Engineer: The target is adenylate kinase from Synechococcus.
Target sequence: MKQRLLFLGPPGAGKGTQAALLCDRHGLRHLSTGDLLRAEVSAGSALGQEAESVMNRGELVSDSLVLAIVKAQLGALNGQGWLLDGFPRNVAQAEALDPLLQELNQPIEAVVLLELDDAVLIERLLSRGRDDDNEAVIRNRLVVYADKTEPLIEHYRQRGLLQSVEAHGSIEAITERIEGVLA
Starting nanobody, numbered sequentially along the chain: QVQLVESGGGLVQAGGSLRLSCAASGRTFSAYRMAWFRQAPGKEREFVAAVRYGGSTNYADSVKGRFTISRDNAKNTVFLQMNSLKPEDTAVYYCAAYVPDDDGNPFLSDAYWGQGTQVTVSS

Predicted starting complex, target first:
């Protein structure tokens, strides 16, 4: 199975759930950017002190901070495979990540794009009841997601890395589809 | 996508006030959390204030009690009322639009940015 992975998908597609399951089953290091930021905060590192101030205020995190954390995590791996979840989210971030991975001799082997109909995504996001106000807000956020993600998808498609996976059905069925495209 | 245009900057004496405006164009304004950032010469861009579509706000400690952010969702406009200005508030002020992230804080490169408006506070 391919060992250096990136997951992409819209909000509500189950990306985090599938990433965690796949990493647990196949011994991959799950590099969730939210978890990595929180771990640096818990460790009290220099990066963690910077991250804590930003996260507590609901602020935008610098791309350089996240890249530094990712570089440190990948540099500490002893041949273990990994899965990036939550970064990159746009082409500028992908272009910053590519030379980092090349320097480390750890290029991405596959990019899994979870796909699900907008109607299902809207239902899931409405049922969460978090900081979404209504269906119109959620629809606009999906439009923004699509606008930002399309160039990123094309970036990886042109490199022959993109694998699209239908994210409907049971958690187990989706995991099996993902495993099928990573064989 | 959204285009952002700031206005209202200028020269003001310490202790004075300014009101910045940010006009947003595009049909997805309700998707965005809106924010003001500022950048002084030789420094990194820093957070000032944010406002959600529903009106809840968040402020940097350095501006709490002096600055007030608001949004007019009918007019796709964001405001920053800056009172009791200090020389250290001197910076280019940028309007930002970004979508909340499921996994934590969004990144600087995820936001749409205006071109900025200069605020200069003389002593």
């Amino acid at each position: 199975m391919k060992q250096r992975l990136l997951f992409l998908g819209p909000p509500g597609a189950g990306k985090g759930t599938q990433a965690a399951l796949l990493c647990d089953r196949h011994g991959l290091r799950h590099l969730s950017t939210g978890d990595l930021l929180r771990a640096e905060v818990s460790a009290g590192s220099a990066l963690g002190q910077e991250a804590e101030s930003v996260m507590n205020r609901g602020e935008l995190v610098s791309d350089s901070l996240v890249l530094a954390i990712v570089k440190a995590q990948l540099g500490a791996l002893n041949g273990q495979g990994w899965l990036l979840d939550g970064f990159p989210r746009n082409v500028a971030q992908a272009e910053a990540l590519d030379p980092l991975l090349q320097e480390l001799n750890q290029p991405i082997e596959a990019v899994v794009l979870l796909e699900l109909d907008d109607a299902v995504l809207i239902e899931r996001l409405l049922s969460r009841g978090r900081d979404d106000d209504n269906e119109a807000v959620i629809r606009n956020r999906l439009v923004v997601y699509a606008d930002k993600t399309e160039p990123l998808i094309e970036h990886y498609r042109q490199r022959g890395l993109l694998q699209s996976v239908e994210a409907h059905g049971s958690i187990e069925a989706i995991t099996e589809r993902i495993e099928g495209v990573l064989a | 996508q959204v285009q952002l245009v700031e206005s209202g900057g200028g020269l003001v004496q310490a202790g004075g006030s300014l009101r910045l405006s940010c006009a947003a164009s595009g049909r997805t304004f309700s998707a965005y959390r809106m924010a003001w950032f500022r950048q002084a010469p030789g420094k990194e861009r820093e957070f000032v204030a944010a406002v959600r579509y529903g009106g809840s706000t968040n402020y940097a400690d350095s501006v709490k009690g002096r600055f007030t952010i608001s949004r007019d969702n009918a007019k796709n406009t964001v405001f920053l009322q800056m009172n009791s200005l200090k020389p250290e508030d001197t910076a280019v002020y940028y309007c930002a639009a970004y979508v909340p992230d499921d996994d934590g804080n969004p990144f600087l490169s995820d936001a749409y940015w205006g071109q900025g408006t200069q605020v200069t506070v003389s002593s």
Structures and outcomes here are computed, not measured; nothing said about binding has been tested in the laboratory. The first round makes two CDR3 substitutions in the starting design, Pro106 to Val and Asp110 to Gly. What do the old residues do, and how does the pair fare?

Analyst: Pro106 packs against target Leu60 and shares backbone hydrogen bonds with Val61. Asp110 forms a salt bridge with target Arg89 and hydrogen bonds with Asn90 and Lys148. The pair is predicted to diminish binding strongly, so the reference stays as it was. The model no longer settles on a reliable complex, which leaves no new contacts to read and no way to say which substitution is responsible.

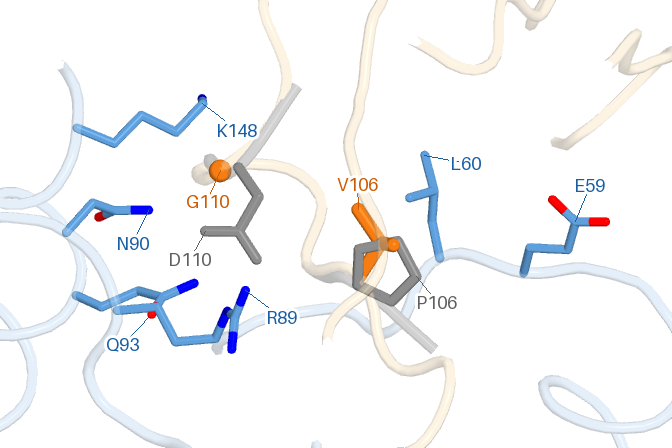
Close-up of Pro106 to Val and Asp110 to Gly, old side chains gray and new ones orange, with target residues including Leu60, Arg89 and Asn90 in blue. In every panel, a dashed line is a polar contact in that particular model; only those that persist from model to model count as bonds in the text.

Engineer: Next, Tyr53 to His in CDR2 comes with Ser109 to Leu in CDR3. What is at stake there?

Analyst: Tyr53 packs on target Val137. Ser109 is a polar anchor, hydrogen bonding with target Asp63, Asn90 and Gln93. The calculation strongly disfavors this pair, and the reference is kept. No dependable placement emerges for either new residue. A likely contributor is Leu109, which is bulkier than serine and has no polar group to replace the lost side-chain hydrogen bonds.

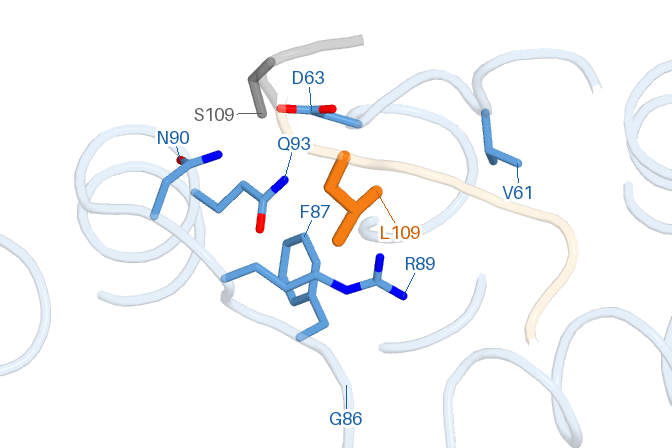
Close-up of Ser109 to Leu, with the variant laid onto the earlier design's pose, near target Asp63, Asn90 and Gln93.

Engineer: This round has Thr28 to Glu in CDR1 and Asn58 to Thr in CDR2. What changes?

Analyst: Thr28 packs on target Asn140, Val143 and Val144, while the Asn58 side chain hydrogen bonds to the backbone of Arg57. Predicted binding is improved, and both substitutions enter the reference. Glu28 now makes only slight contact with Asn140, but Thr58 hydrogen bonds with Glu59. Nearby, binder Ala31 trades its contacts with target Arg141 for packing on Val137 and a backbone hydrogen bond to Asn140. The new polar contact at 58 may help, though the contacts don't separate the two contributions.

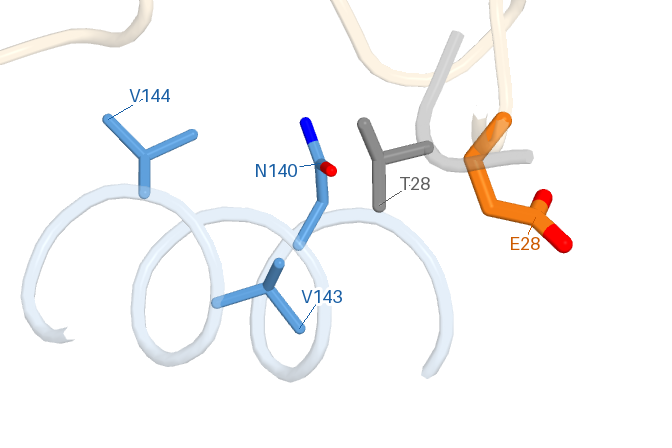
Close-up of Thr28 to Glu near target Asn140, Val143 and Val144.

Engineer: Now four at once: Arg52 to Tyr and Thr58 to Tyr in CDR2, then Pro106 to Asp and Ala111 to Tyr in CDR3. What do they replace?

Analyst: The Arg52 side chain hydrogen bonds to the backbone of target Arg57, and Thr58 bonds with Glu59. Pro106 packs on Leu60 and pairs with the Val61 backbone; Ala111 also packs on Leu60, with a backbone hydrogen bond to Lys148. Together, the substitutions are predicted to be very harmful, and none is adopted. The modelled complex loses its definition. One plausible factor is Asp106, which brings a charge to a spot beside apolar Leu60.

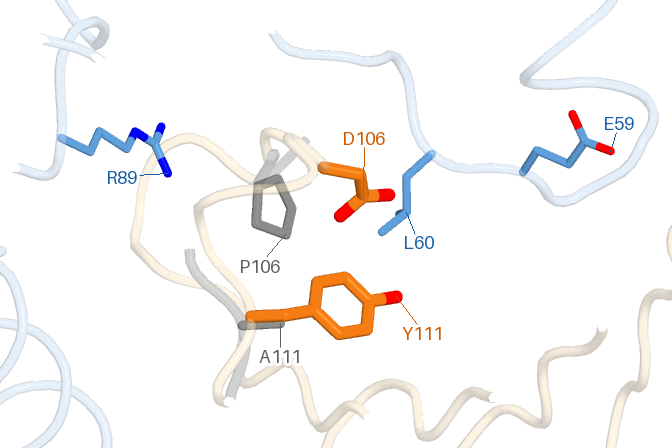
Close-up of Pro106 to Asp and Ala111 to Tyr near target Glu59, Leu60 and Arg89.

Engineer: The next set is Tyr59 to Met in CDR2, with Val99 to Tyr, Asp101 to Thr and Ser109 to Thr in CDR3. How does it do?

Analyst: Tyr59 makes only marginal contact with target Arg57. Val99 packs on Arg141 and Val144, Asp101 holds a salt bridge with Arg89, and Ser109 keeps its hydrogen bonds with Asp63, Asn90 and Gln93. Predicted binding is sharply reduced, so the reference stands. The new side chains have no trustworthy positions. Thr101 carries no charge to pair with Arg89, which may be part of the cost, but the four effects cannot be separated.

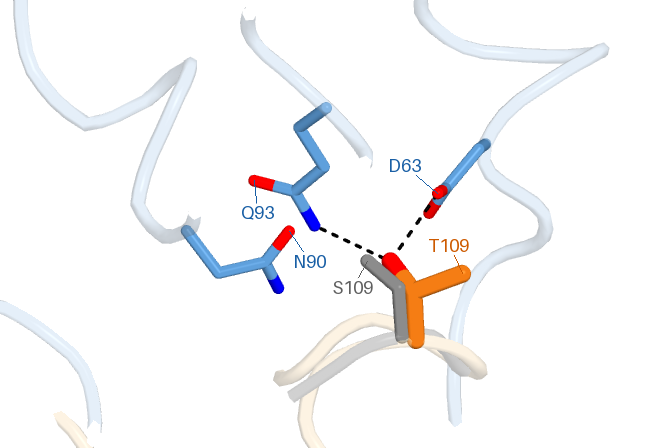
Close-up of Ser109 to Thr near target Asp63, Asn90 and Gln93.

Engineer: Another four: Ala31 to Arg in CDR1, Arg52 to Gly in CDR2, and Asp102 to Asn plus Asn105 to Phe in CDR3. What were those residues doing?

Analyst: Ala31 packs on target Val137 and Asn140 and makes a backbone hydrogen bond to Asn140. The Arg52 side chain reaches the Arg57 backbone. Asp102 forms salt bridges with Arg128 and Arg141, and Asn105 packs on Met55 and Val61 while bonding to the Glu59 backbone. The set is expected to hurt badly, and it is dropped. No clear binding arrangement remains. Asn102 lacks the negative charge that faces two target arginines, a reasonable partial explanation.

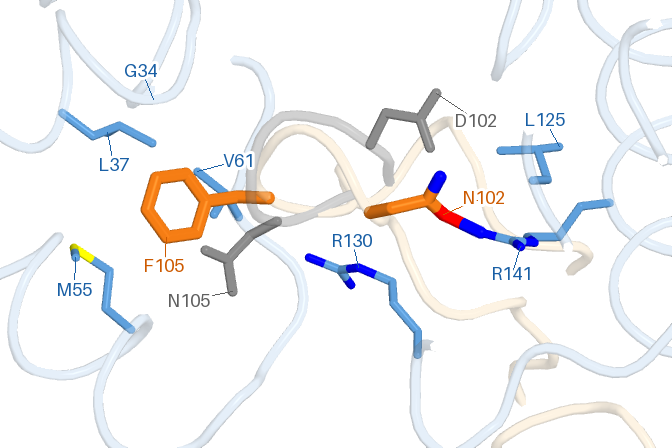
Close-up of Asn105 to Phe and Asp102 to Asn, with target residues including Leu37, Val61, Arg130 and Arg141.

Engineer: Two CDR1 neighbors change here, Ala31 to His and Tyr32 to Ile. What does that part of the loop touch?

Analyst: Ala31 sits on target Val137 and Asn140, with its backbone hydrogen bonded to Asn140. Tyr32 packs on Asn140 and Val144. The calculation disfavors the change by a wide margin, and the reference is untouched. The loop's contacts can no longer be assigned. Ala31 is small, and the larger histidine may not fit as closely there, though Ile32 could be equally to blame.

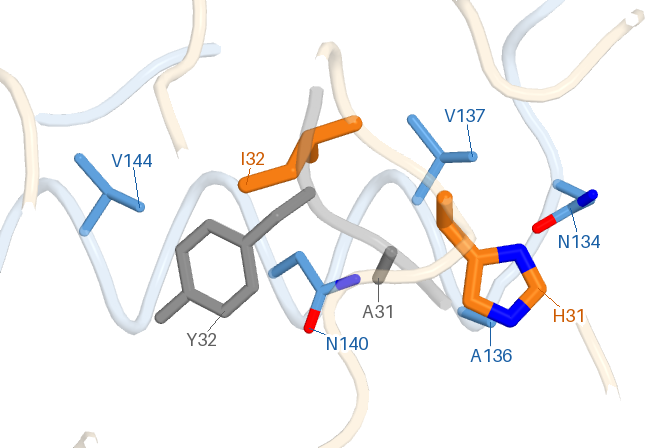
Close-up of Ala31 to His and Tyr32 to Ile near target Ala136, Val137, Asn140 and Val144.

Engineer: What about Tyr53 to Phe in CDR2 together with Tyr112 to Glu in CDR3?

Analyst: Tyr53 packs on target Asp132 and Val137. Tyr112 packs on Val144, Asp147 and Lys148 and also hydrogen bonds with Asp147. The pair is predicted to be severely harmful, so neither substitution is kept. The prediction gives no convincing pose. Glu112 loses the aromatic ring and places a negative charge near Asp147, which probably counts against it.

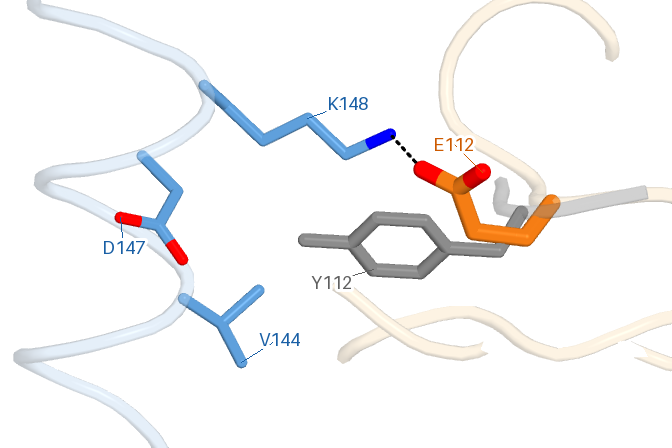
Close-up of Tyr112 to Glu near target Val144, Asp147 and Lys148.

Engineer: This round pairs two CDR3 substitutions, Asp102 to Asn and Tyr112 to Leu. How do they fare?

Analyst: In the reference, Asp102 touches target Pro11 and forms salt bridges with Arg128 and Arg141, while Tyr112 has the contacts just described around Asp147. Binding is predicted to drop steeply, and the reference holds. Neither new residue can be placed with confidence. Asn102 is close in size to aspartate but uncharged, so lost charge pairing is a fair inference; Leu112 also gives up a ring and a hydroxyl.

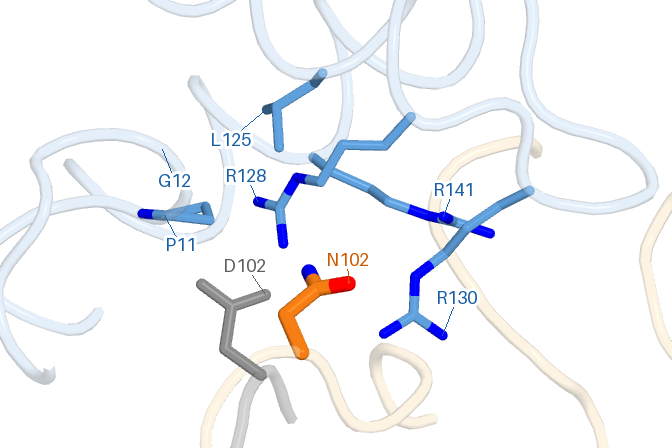
Close-up of Asp102 to Asn near target Pro11, Arg128, Arg130 and Arg141.

Engineer: Pro106 to Val returns, this time with Pro100 to Leu, also in CDR3. Does the company matter?

Analyst: Pro100 packs on target Arg141, and Pro106 still packs on Leu60 and pairs with Val61. The calculation favors this pair, and both substitutions join the reference. Leu100 packs on Glu59 and Arg130 and gains a backbone hydrogen bond to Arg141. Val106 keeps its earlier contacts and adds backbone hydrogen bonding with Glu59. These extra contacts may account for the gain. Val106 came out badly beside Gly110, so its effect seems to depend on context.

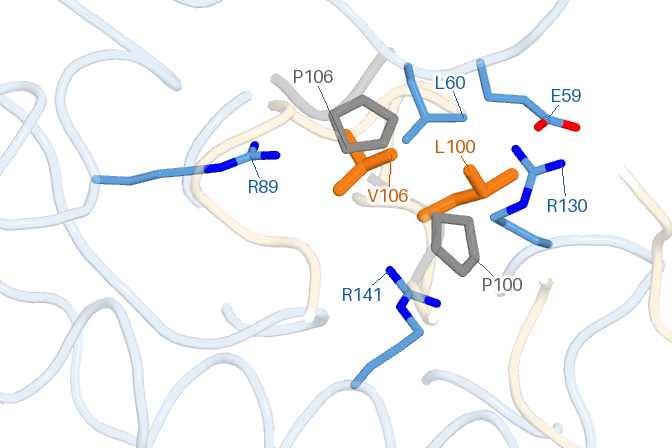
Close-up of Pro106 to Val and Pro100 to Leu near target Glu59, Leu60, Arg130 and Arg141.

Engineer: Next door to each other in CDR3, Val106 to Asp and Phe107 to Tyr. What do they put at risk?

Analyst: Val106 packs on target Leu60 and shares backbone hydrogen bonds with Glu59 and Val61. Phe107 packs among Thr33, Asp63, Val66, Phe87, Arg89 and Gln93. Predicted binding is much reduced, and the reference is retained. Here the contacts remain readable: Asp106 gains a salt bridge with Arg89 but loses Leu60 and the Glu59 pairing, while Tyr107 gains a hydrogen bond to Thr33 but loses Asp63 and Gln93. Adding polarity where apolar side chains pack may cost more than the new bonds return.

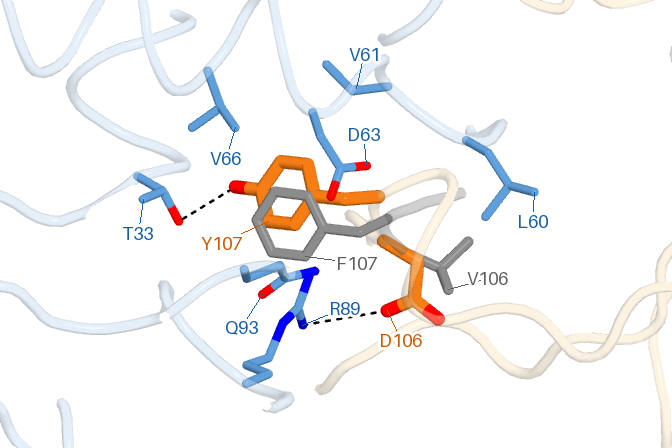
Close-up of Phe107 to Tyr and Val106 to Asp, with target residues including Thr33, Leu60, Val66 and Arg89.

Engineer: A broader set now: Tyr32 to Trp and Arg33 to Gly in CDR1, Thr58 to Asn in CDR2, and Tyr98 to Asp in CDR3. What are the old roles?

Analyst: Tyr32 packs on target Asn140. Arg33 makes salt bridges with Glu59 and Asp132, although it also lies near like-charged Arg130. The Thr58 side chain bonds to the Arg57 backbone, and Tyr98 packs on Glu59 and Leu60 with a hydrogen bond to Glu59. The set is expected to hurt a great deal, so nothing is carried forward. The interface becomes too uncertain to interpret. Asp98 would put a negative charge close to Glu59, one probable problem among four changes.

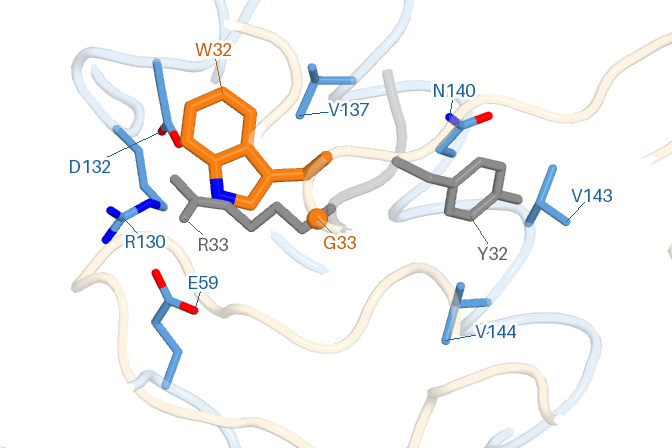
Close-up of Tyr32 to Trp and Arg33 to Gly, with the variant laid onto the earlier design's pose, near target Glu59, Asp132, Asn140 and Val144.

Engineer: Now Tyr53 to Val and Tyr59 to Gly in CDR2, with Asn105 to Met and Asp110 to Gly in CDR3. What is given up, and what results?

Analyst: Tyr53 packs on target Asp132 and Val137, Tyr59 has no lasting contact, Asn105 packs on Val61, and Asp110 has a salt bridge with Arg89 and a hydrogen bond to Asn90. The set is predicted to boost binding, and all four substitutions become part of the reference. Val53 keeps Val137, and Met105 packs on Leu37 and Val61 with a backbone hydrogen bond to Arg89. Gly110 makes little contact, but binder Asp103 now forms a salt bridge with Arg89. Met105's longer apolar side chain plausibly helps, though no substitution is isolated.

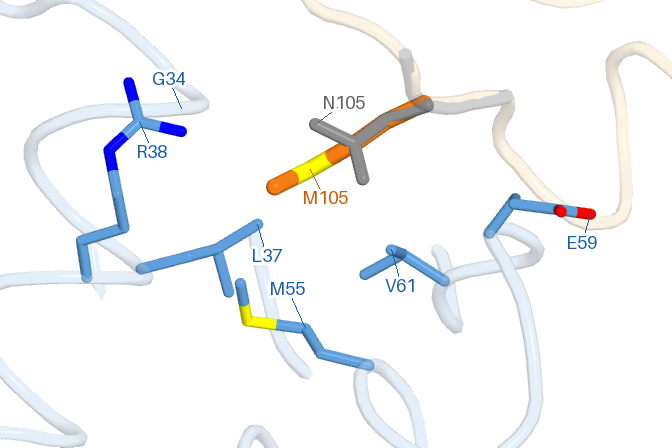
Close-up of Asn105 to Met near target Leu37, Met55, Glu59 and Val61.

Engineer: Two conservative-looking swaps follow, Tyr32 to Phe in CDR1 and Leu108 to Met in CDR3. Do they matter?

Analyst: Tyr32 packs on target Asn140. Leu108 packs on Leu60 and Ser62, and its backbone hydrogen bonds with Val61 and Asp63. The pair is predicted to diminish binding, clearly though not drastically, and the reference remains. Phe32 keeps Asn140 and adds Val144. Met108 keeps its backbone bonds and Ser62 but loses Leu60, the likelier weak point.

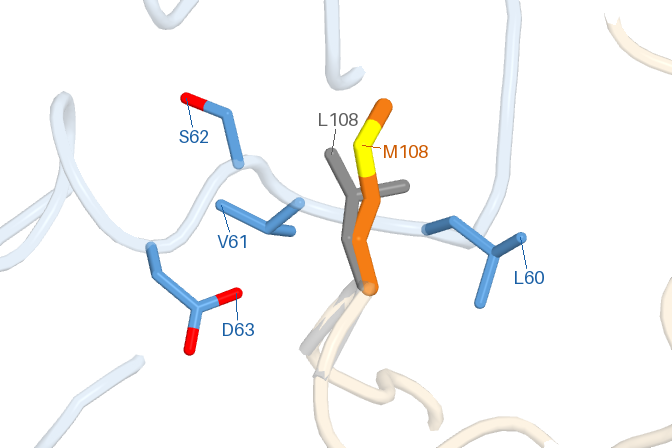
Close-up of Leu108 to Met near target Leu60, Val61, Ser62 and Asp63.

Engineer: Leu108 changes again, to Ala, alongside Leu100 to Thr, both in CDR3. What happens?

Analyst: Leu100 now contributes mainly a backbone hydrogen bond to target Arg141; Leu108 has the same role as before. Predicted binding is reduced, again plainly, and neither substitution is adopted. Thr100 keeps the Arg141 bond and touches Glu59. Ala108 keeps only the Val61 backbone pairing, losing Leu60, Ser62 and Asp63. A smaller apolar side chain leaves less surface to pack, which probably explains part of the loss.

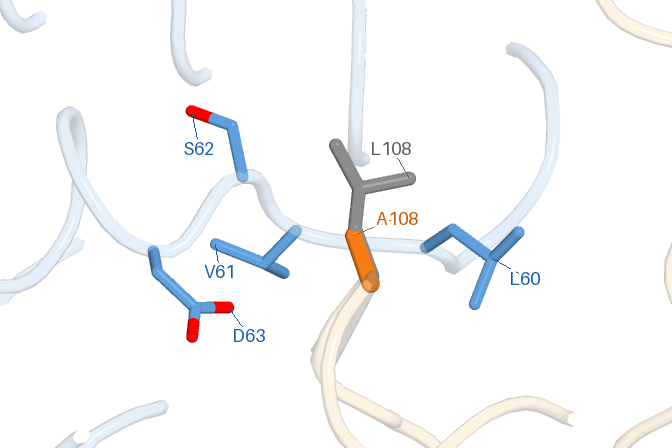
Close-up of Leu108 to Ala near target Leu60, Val61, Ser62 and Asp63.

Engineer: Four more: Tyr32 to Ile and Arg33 to Lys in CDR1, Tyr98 to Phe and Ala111 to Gly in CDR3. What do they disturb?

Analyst: Tyr32 packs on target Asn140, Arg33 has a salt bridge with Asp132, Tyr98 packs on Leu60, and Ala111 makes a backbone hydrogen bond to Lys148. The calculation strongly disfavors the combination, so the reference does not move. The predicted complex loses any firm arrangement. Lys33 keeps the positive charge and Phe98 keeps the ring, so the contacts offer no simple explanation.

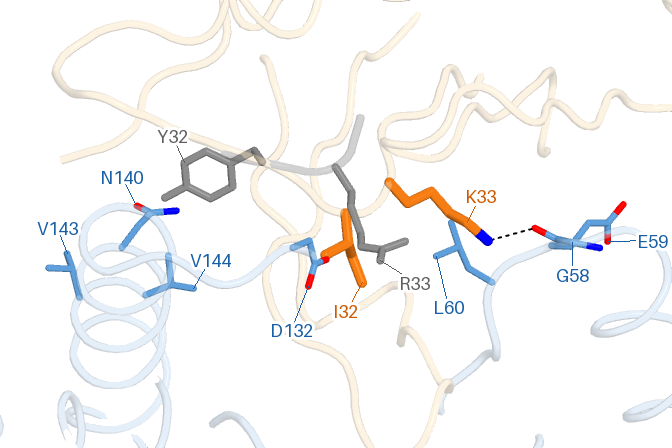
Close-up of Arg33 to Lys and Tyr32 to Ile, with target residues including Glu59, Asp132, Asn140 and Val144.

Engineer: What about Arg27 to His in CDR1 with Gly104 to Arg in CDR3?

Analyst: Arg27 only grazes target Asn140, and Gly104 has no steady contact. Predicted binding is essentially unchanged; the pair looks harmless, but it is not adopted. His27 behaves like Arg27. Arg104 forms salt bridges with Asp131 and Asp132, yet sits near like-charged Arg130. Elsewhere, binder Thr58 loses its bond to the Arg57 backbone, and Asp102 loses Gly12 and Arg128. Gains and losses may roughly cancel.

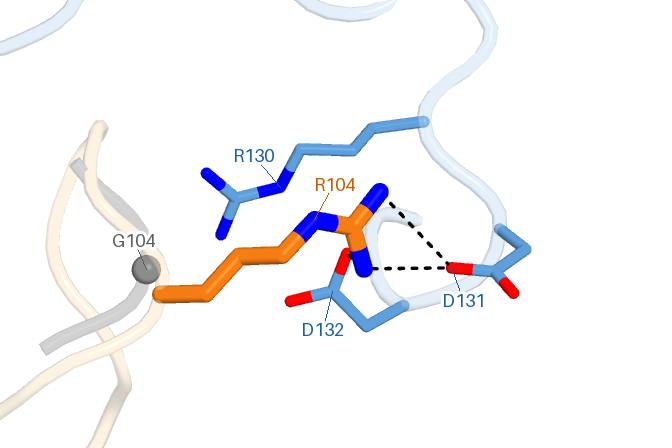
Close-up of Gly104 to Arg near target Arg130, Asp131 and Asp132.

Engineer: And Ala31 to Ile in CDR1 with Leu100 to Met in CDR3?

Analyst: Ala31 packs on target Ala136 and Val137 and makes a backbone hydrogen bond to Asn140; Leu100 has its backbone bond to Arg141. The pair is predicted to be markedly harmful, and the reference is unchanged. Met100 keeps the Arg141 bond. Ile31 still packs on Val137 and Asn140 but loses Ala136 and the backbone bond, perhaps because its bulk shifts the loop.

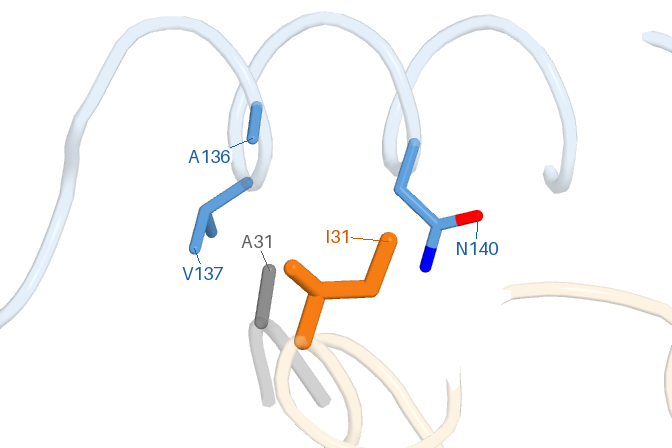
Close-up of Ala31 to Ile near target Ala136, Val137 and Asn140.

Engineer: Which design stands as the overall best, and what does this target want from a binder?

Analyst: The best is the reference carrying Glu28, Val53, Thr58, Gly59, Leu100, Met105, Val106 and Gly110. It is predicted to bind far better than the starting design.
Best design: QVQLVESGGGLVQAGGSLRLSCAASGREFSAYRMAWFRQAPGKEREFVAAVRVGGSTTGADSVKGRFTISRDNAKNTVFLQMNSLKPEDTAVYYCAAYVLDDDGMVFLSGAYWGQGTQVTVSS

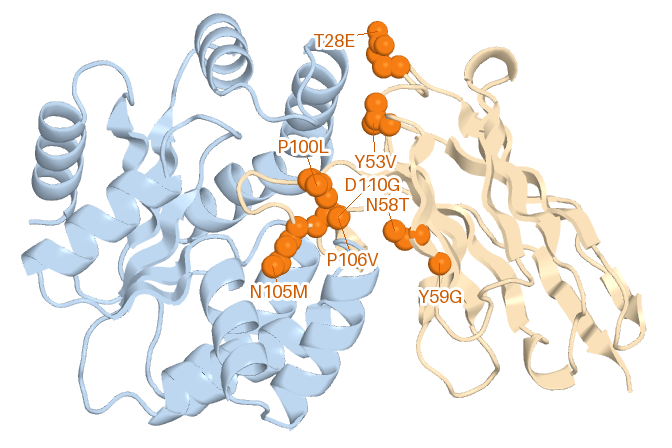
The whole final complex, target pale blue and binder pale orange, with the side chains that differ from the start as orange spheres.

The predictions favor a CDR3 that carries most of the interface. Its center wants apolar side chains: Val106 and Leu108 against target Leu60, Phe107 among Thr33, Val66 and Phe87, and Met105 against Leu37 and Val61. Both smaller and differently shaped replacements for Leu108 come out worse, and Asp106 appears only in sets that fare badly. Ser109 suits its polar surroundings of Asp63, Asn90 and Gln93; leucine and threonine there both belong to failing sets.

Around that core, acids at 101, 102 and 103 suit the target's arginines, and neutralizing Asp102 goes with a large loss both times. Tyr112 is best left aromatic beside Asp147 and Lys148. In CDR1, position 31 favors small alanine, since arginine, histidine and isoleucine all accompany large losses, and Tyr32 and Arg33 are also best kept. In CDR2, Arg52 seems worth keeping, while Thr58 and Val53 serve in the best design. Positions 27 and 104 look more tolerant.

Most substitutions were tried in groups, so these are leanings rather than proven single effects. Val106 and Gly110 fail together at first, yet each later appears in an improved set, so a substitution is best judged in its context.